Minibinder variants against a DUF3291 domain-containing protein from Bacillales

The target is a DUF3291 domain-containing protein from Bacillales, with the sequence: MLISVTRVRLKGRWALPFFIYHIVRSNQQLNGAAGMLHSDLTRDSWIVGWTMSAWENKDRMLEYRNRGDHAKAMRIARRIGDEFEAVHWEADTIPSWTEAKTRLHQKYGRKSDTRKR

The starting minibinder is: MENLSFEEKYSLVKKALGISEDEKVSSRQDLGIKYAVAFIEDSYENGDSKLAEDFFEFLKKLP

Predicted complex (target, then binder):
Amino acid sequence: MLISVTRVRLKGRWALPFFIYHIVRSNQQLNGAAGMLHSDLTRDSWIVGWTMSAWENKDRMLEYRNRGDHAKAMRIARRIGDEFEAVHWEADTIPSWTEAKTRLHQKYGRKSDTRKR
Amino acid sequence: MENLSFEEKYSLVKKALGISEDEKVSSRQDLGIKYAVAFIEDSYENGDSKLAEDFFEFLKKLP
């Protein structure tokens, strides 16, 4: 299955409606939820949010990601956010949030555990 | 909307996001709606009613 994780840092609390709208409406569109096996949310603060989704395969994830309403929502998110980061990988099990955050931070040049630096 | 119950706020946010009152929501949608309501409630608790109301009005306006 394919794991997709995103991290968004918004410019301010006023931007939350765009982020939440994307989570709710993009997932509702045509095949936006098709082949989704898992979905979870967590936050570090009101303006730093994390999403996780698991997909049957990469094609299902790409169908969702490349749909026009999802792509439009992502362009809007980039205008209202200071940081937008994403990572995906294949896995046999749903990762913990600790593992997911570690993988994303490694892609963007950060460590989740200072002992490994 | 400060004096509305959690359930009343949930219903208003659900409707604002384009989901009929009678529609079932996925677990991800439910978490998103609850997140929005929690933000609205927190904004009122911190005395920022304008932020809470602007947030809700903005949800209604999104395409």

Every structure here is a prediction, and every statement about binding is drawn from those predictions, with nothing measured.

The first step, R28Q in the binder's second helix, is predicted to be harmful. Arg28 lies against target Ile23 and Asn27 and hydrogen-bonds to Ser39, whereas the glutamine variant cannot be placed reliably. The shorter side chain may lack the reach to do both jobs. The starting design remains the current lead.

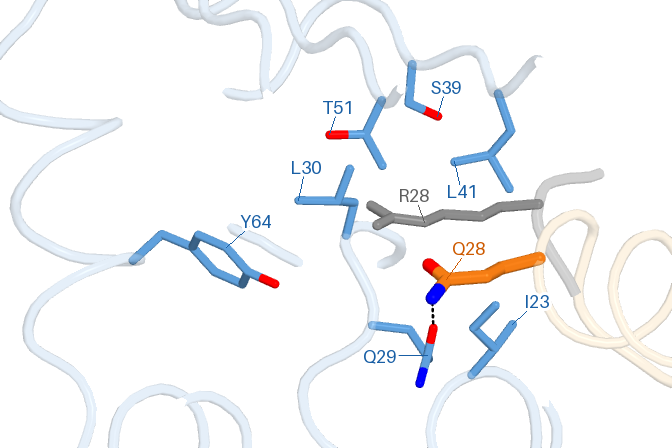
R28Q near target Ile23, Leu30, Ser39 and Leu41, with the old side chain in gray, the new one in orange and target residues in blue. Here and below, any dashes link polar atoms that lie close in one sampled model; the text counts only contacts that most of the models share.

F39I, further along that helix, is also predicted to hurt. Phe39 touches target Arg13, Leu16 and Trp46, and with isoleucine the binding mode becomes uncertain. A flat ring probably fits between these residues better than a branched chain does.

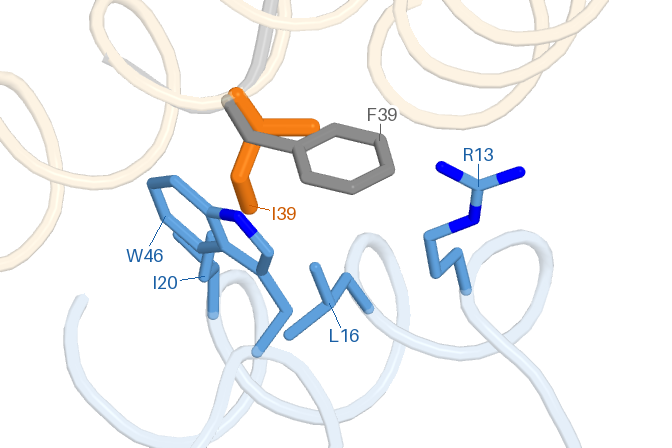
F39I, laid onto the earlier design's pose, beside target Arg13, Leu16, Ile20 and Trp46.

The pair I19L/A38E is predicted to be very helpful and becomes the current lead. In the binder's loop after helix 1, Ile19 only grazes the target, while Leu19 rests on target Val24 and Arg25. On helix 2, Ala38 hardly reaches target Trp46, but Glu38 forms a salt bridge with target Arg43. The binder also picks up contacts with target Leu30 and Asn31. Better packing and charge pairing could both contribute, and this step cannot separate them.

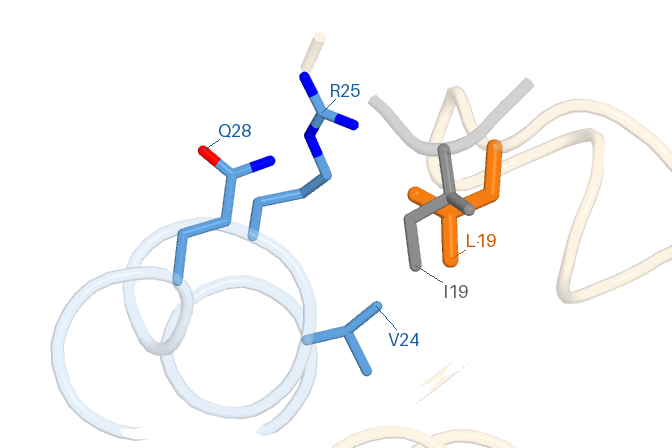
I19L beside target Val24, Arg25 and Gln28.

Next, S26T/F39I is predicted to do considerable harm. The binder's loop residue Ser26 hydrogen-bonds to target Asn31, a bond that Thr26 gives up. Ile39 still meets target Leu16 and Trp46, but contacts elsewhere with target Arg25, Asn31 and Asp40 disappear. F39I was unfavorable alone, so it may well share the blame.

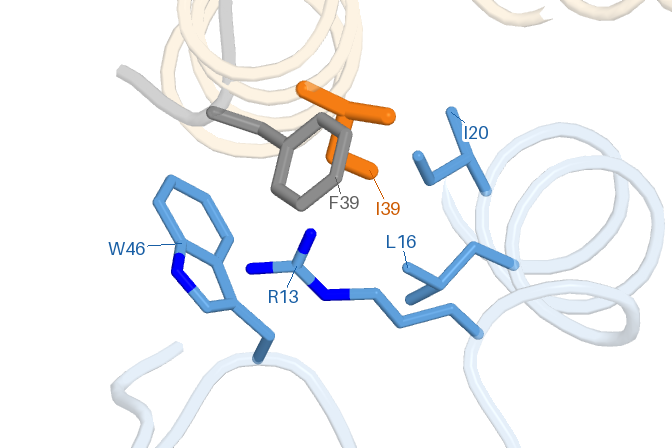
F39I among target Arg13, Leu16, Ile20 and Trp46.

A36I, in helix 2, is predicted to be very harmful. The methyl group of Ala36 sits directly against target Ile20, and the isoleucine variant has no dependable position on the target. There is probably too little room for a larger side chain.

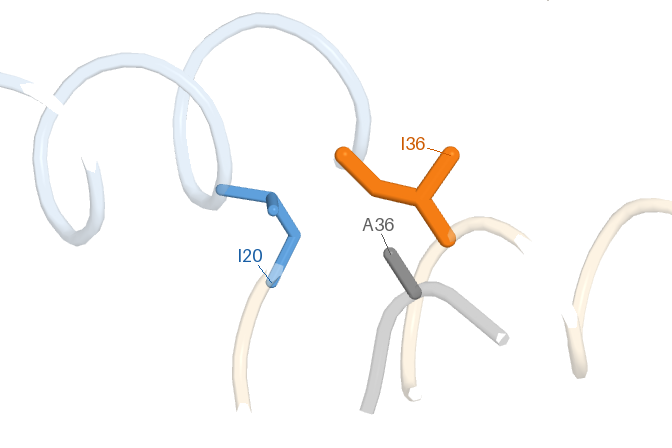
A36I opposite target Ile20.

For G32L, one turn earlier, the prediction is again severe harm. Gly32 lies just within reach of target Ile20, Ile23, Val24 and Leu41, and leucine leaves the complex poorly defined. What looks like a hydrophobic hole to fill may be where the binder's helix has to approach most closely.

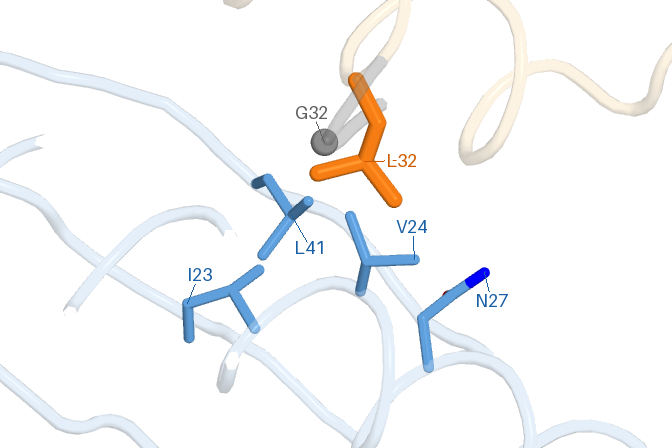
G32L facing target Ile23, Val24, Asn27 and Leu41.

At the binder's C terminus, P63N is predicted to be harmless, with no gain to carry forward. Proline and asparagine both merely brush target Tyr21, so little seems to be at stake.

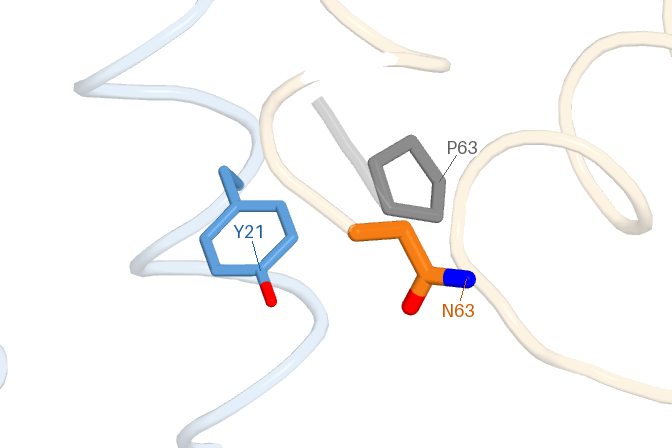
P63N next to target Tyr21.

F58M, in helix 3, is predicted to be helpful and joins the current lead. Phe58 contacts target Pro17 and Phe18, and Met58 keeps only Pro17. Meanwhile binder Phe39 regains target Arg13, and binder Leu59 replaces Phe55 against target Ile20. A flexible methionine may let the helices settle more comfortably, though the contacts alone do not explain the gain.

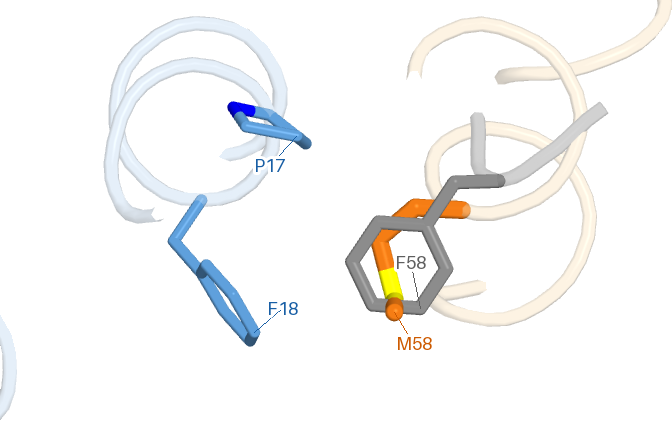
F58M beside target Pro17 and Phe18.

Back on helix 2, Q29E is predicted to be harmful. Gln29 hydrogen-bonds to the backbone of target Val24 and touches target Asn31. Glu29 stays against Val24 and shifts toward target Asn27, but the bond is gone. This fits the chemistry, since an amide can donate a hydrogen bond to a backbone carbonyl and a carboxylate cannot.

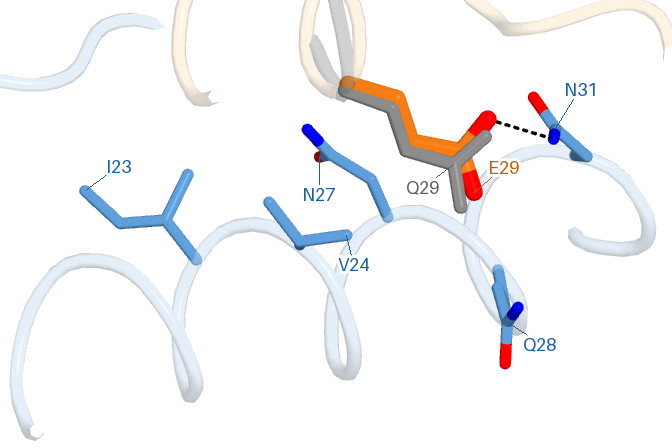
Q29E near target Val24, Asn27 and Asn31.

The helix 3 mutation F55W is predicted to be strongly harmful. Trp55 keeps the phenylalanine's contacts with target Leu16 and Pro17 and even adds Ile20, so the contacts offer no clear reason. Perhaps the larger ring strains the packing between the binder's own helices.

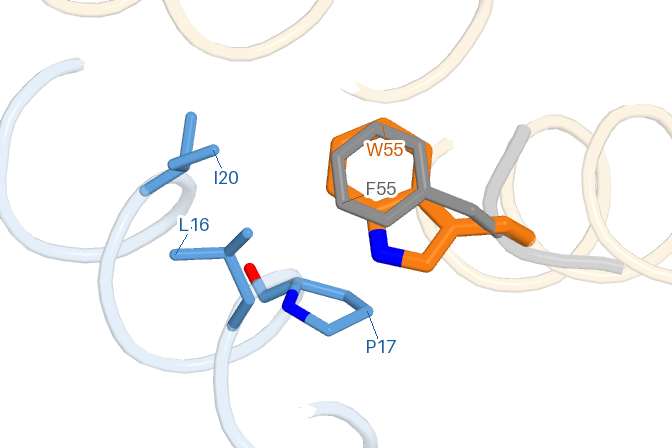
F55W against target Leu16, Pro17 and Ile20.

With L31F, in helix 2, the prediction is a very helpful change, and the current lead takes it on. Leu31 touches Asp40 and Leu41 along a target strand, while Phe31 covers Leu41 and Thr42. Binder Phe55 also returns to target Ile20 in place of Leu59. The broad aromatic face probably lies better along the strand.

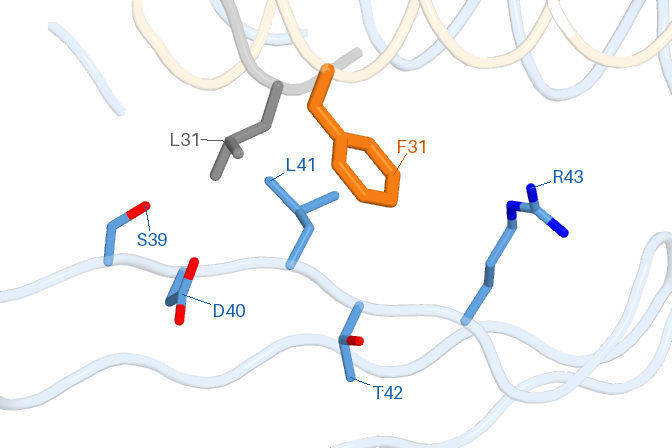
L31F alongside target residues Ser39 to Arg43.

Together, L17E/Y35Q are predicted to be very harmful. Leu17, in binder helix 1, leans on target Tyr21 and Val24. Tyr35, in helix 2, nestles among target Leu16, Phe19, Ile20, Ile23, Arg43 and Trp46 and hydrogen-bonds to the Trp46 backbone. The variant yields no trustworthy complex. Both mutations put polar groups against largely hydrophobic surface, and either could be responsible.

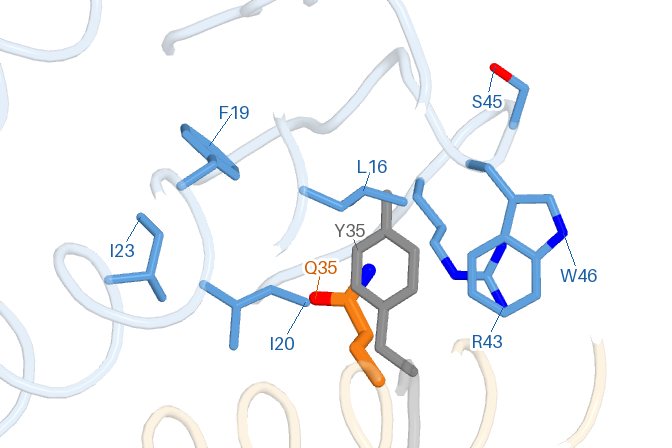
Y35Q surrounded by target Leu16, Phe19, Ile20, Ile23, Arg43 and Trp46.

Substantial harm is also predicted for L19W/Q29V. In the binder's loop, Trp19 keeps the contact with target Val24 and adds target Gln28. Val29, however, loses the hydrogen bond to the Val24 backbone and scarcely meets the target. That loss echoes Q29E, although the bulky tryptophan may carry its own cost.

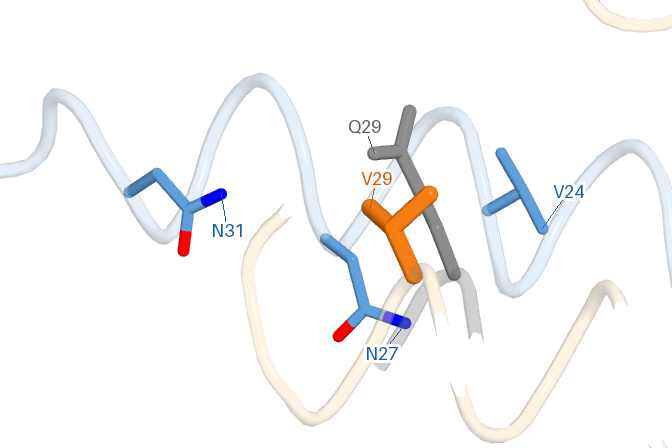
Q29V near target Val24, Asn27 and Asn31.

D42G, late in helix 2, is predicted to be harmful. Asp42 rests against target Trp46, and glycine makes no lasting contact. Besides uncovering part of that ring, glycine may loosen the helix.

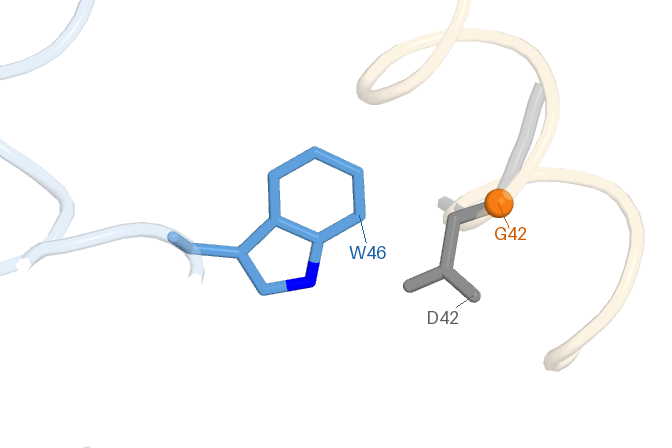
D42G beside target Trp46.

A turn away, E38W is likewise predicted to do harm. Both side chains touch target Trp46, but only glutamate forms the salt bridge with target Arg43. A new hydrogen bond from binder Tyr35 to the backbone of target Ser45 apparently does not compensate, which suggests that charge is worth more here than aromatic bulk.

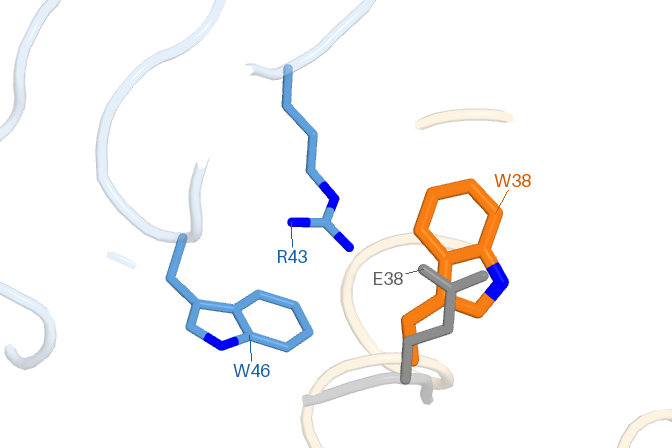
E38W with target Arg43 and Trp46.

P63M is predicted to be neutral, and the current lead keeps its proline. The terminal residue's contact with target Tyr21 becomes marginal, and binder Leu19 slips off target Val24. As with asparagine, the chain end appears tolerant.

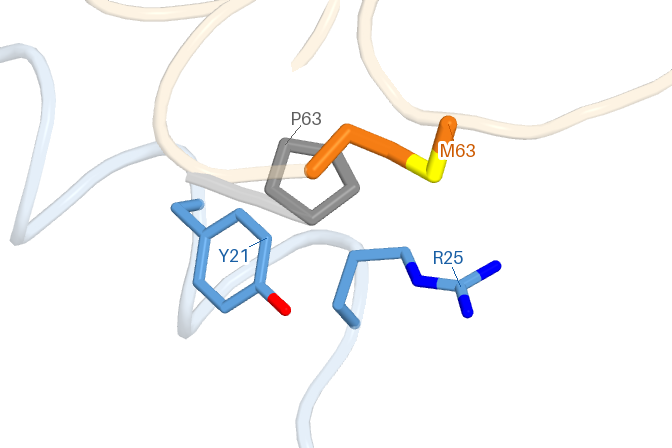
P63M near target Tyr21 and Arg25.

The next step, A36V, is predicted to be highly harmful. Val36 still touches target Ile20, but binder Tyr35 loses target Phe19 and binder Phe55 loses Ile20, while backbone hydrogen bonds appear elsewhere. Taken with A36I, this suggests that even a modest branched side chain wedges the neighboring contacts apart.

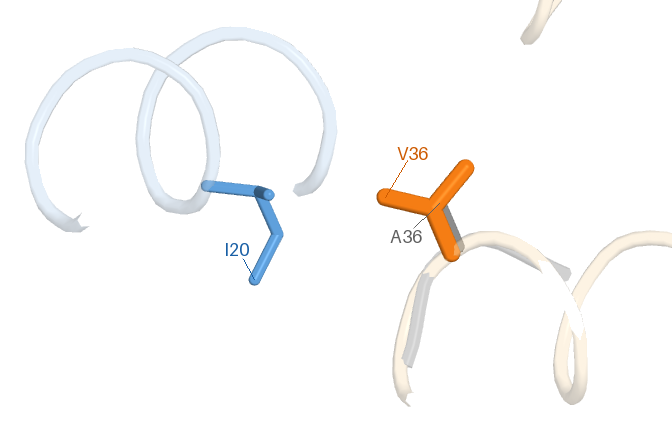
A36V opposite target Ile20.

In combination, F31Y/F55V are predicted to be harmless but no improvement, and are not kept. Tyr31 holds target Leu41 and Thr42 and adds Ile23. Val55 retains only target Pro17, with binder Leu59 taking over at target Ile20. Each mutation may be tolerated, or a gain at one may offset a loss at the other.

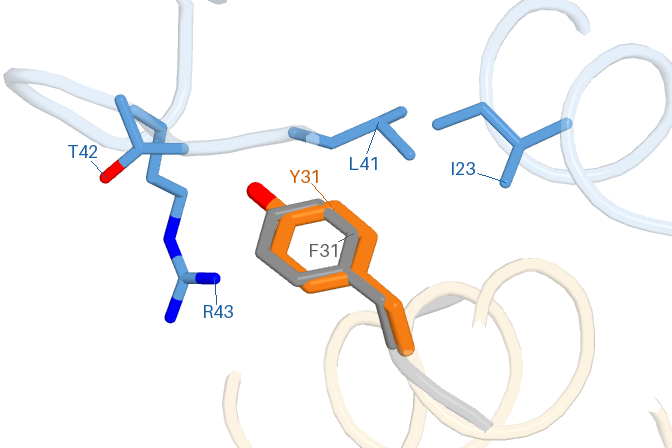
F31Y beside target Ile23, Leu41, Thr42 and Arg43.

R28V is predicted to be harmful. In the current lead, Arg28 stretches across target Asn27, Leu30 and Leu41, whereas valine reaches only Leu41. As with glutamine, the side chain is probably too short to span the target's helix and strand.

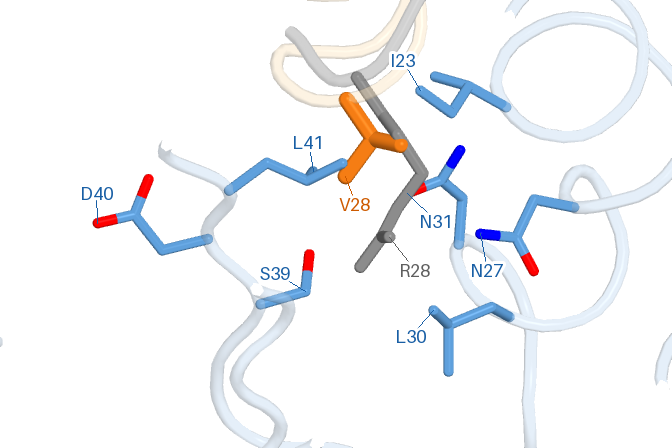
R28V among target Asn27, Leu30, Ser39 and Leu41.

The best design of the series carries I19L/L31F/A38E/F58M. It has a confidently modelled interface and is predicted to be a far better binder than the start. Its sequence is: MENLSFEEKYSLVKKALGLSEDEKVSSRQDFGIKYAVEFIEDSYENGDSKLAEDFFEMLKKLP

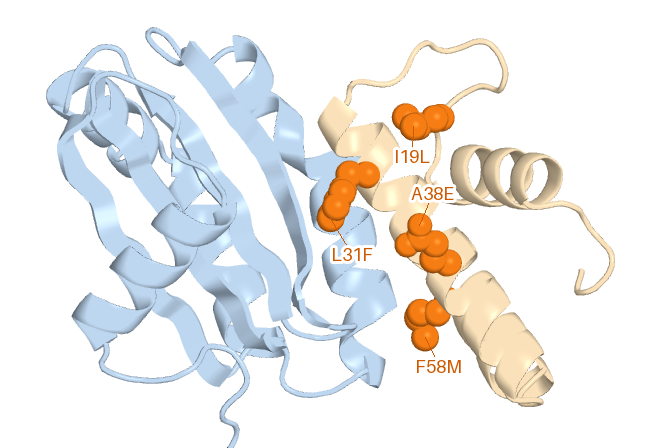
The whole final complex, with the target in pale blue, the binder in pale orange and the side chains that differ from the start as orange spheres.

The predictions favor a binder whose second helix lies close against the target, between the helix bearing Ile20 and Val24 and the stretch from Leu41 to Trp46. At the center, they favor aromatic binder residues: Phe31 on the strand, Tyr35 among the hydrophobic side chains and Phe39 beside target Leu16 and Trp46. Between these, binder Gly32 and Ala36 are best left small. Around this core, the preferred binder residues are a long Arg28, a hydrogen-bond donor in Gln29, an acidic Glu38 facing target Arg43, and Asp42 against target Trp46.

On the flanks, the best-ranked design uses hydrophobic side chains of moderate size, with binder Leu17 and Leu19 on target Val24 and binder Phe55 and Met58 on target Pro17. Position 63 is permissive. The predictions argue against added bulk at binder positions 32 and 36, tryptophan at 38 or 55, shorter side chains at 28, 39 or 42, and giving up the hydrogen bond at 29.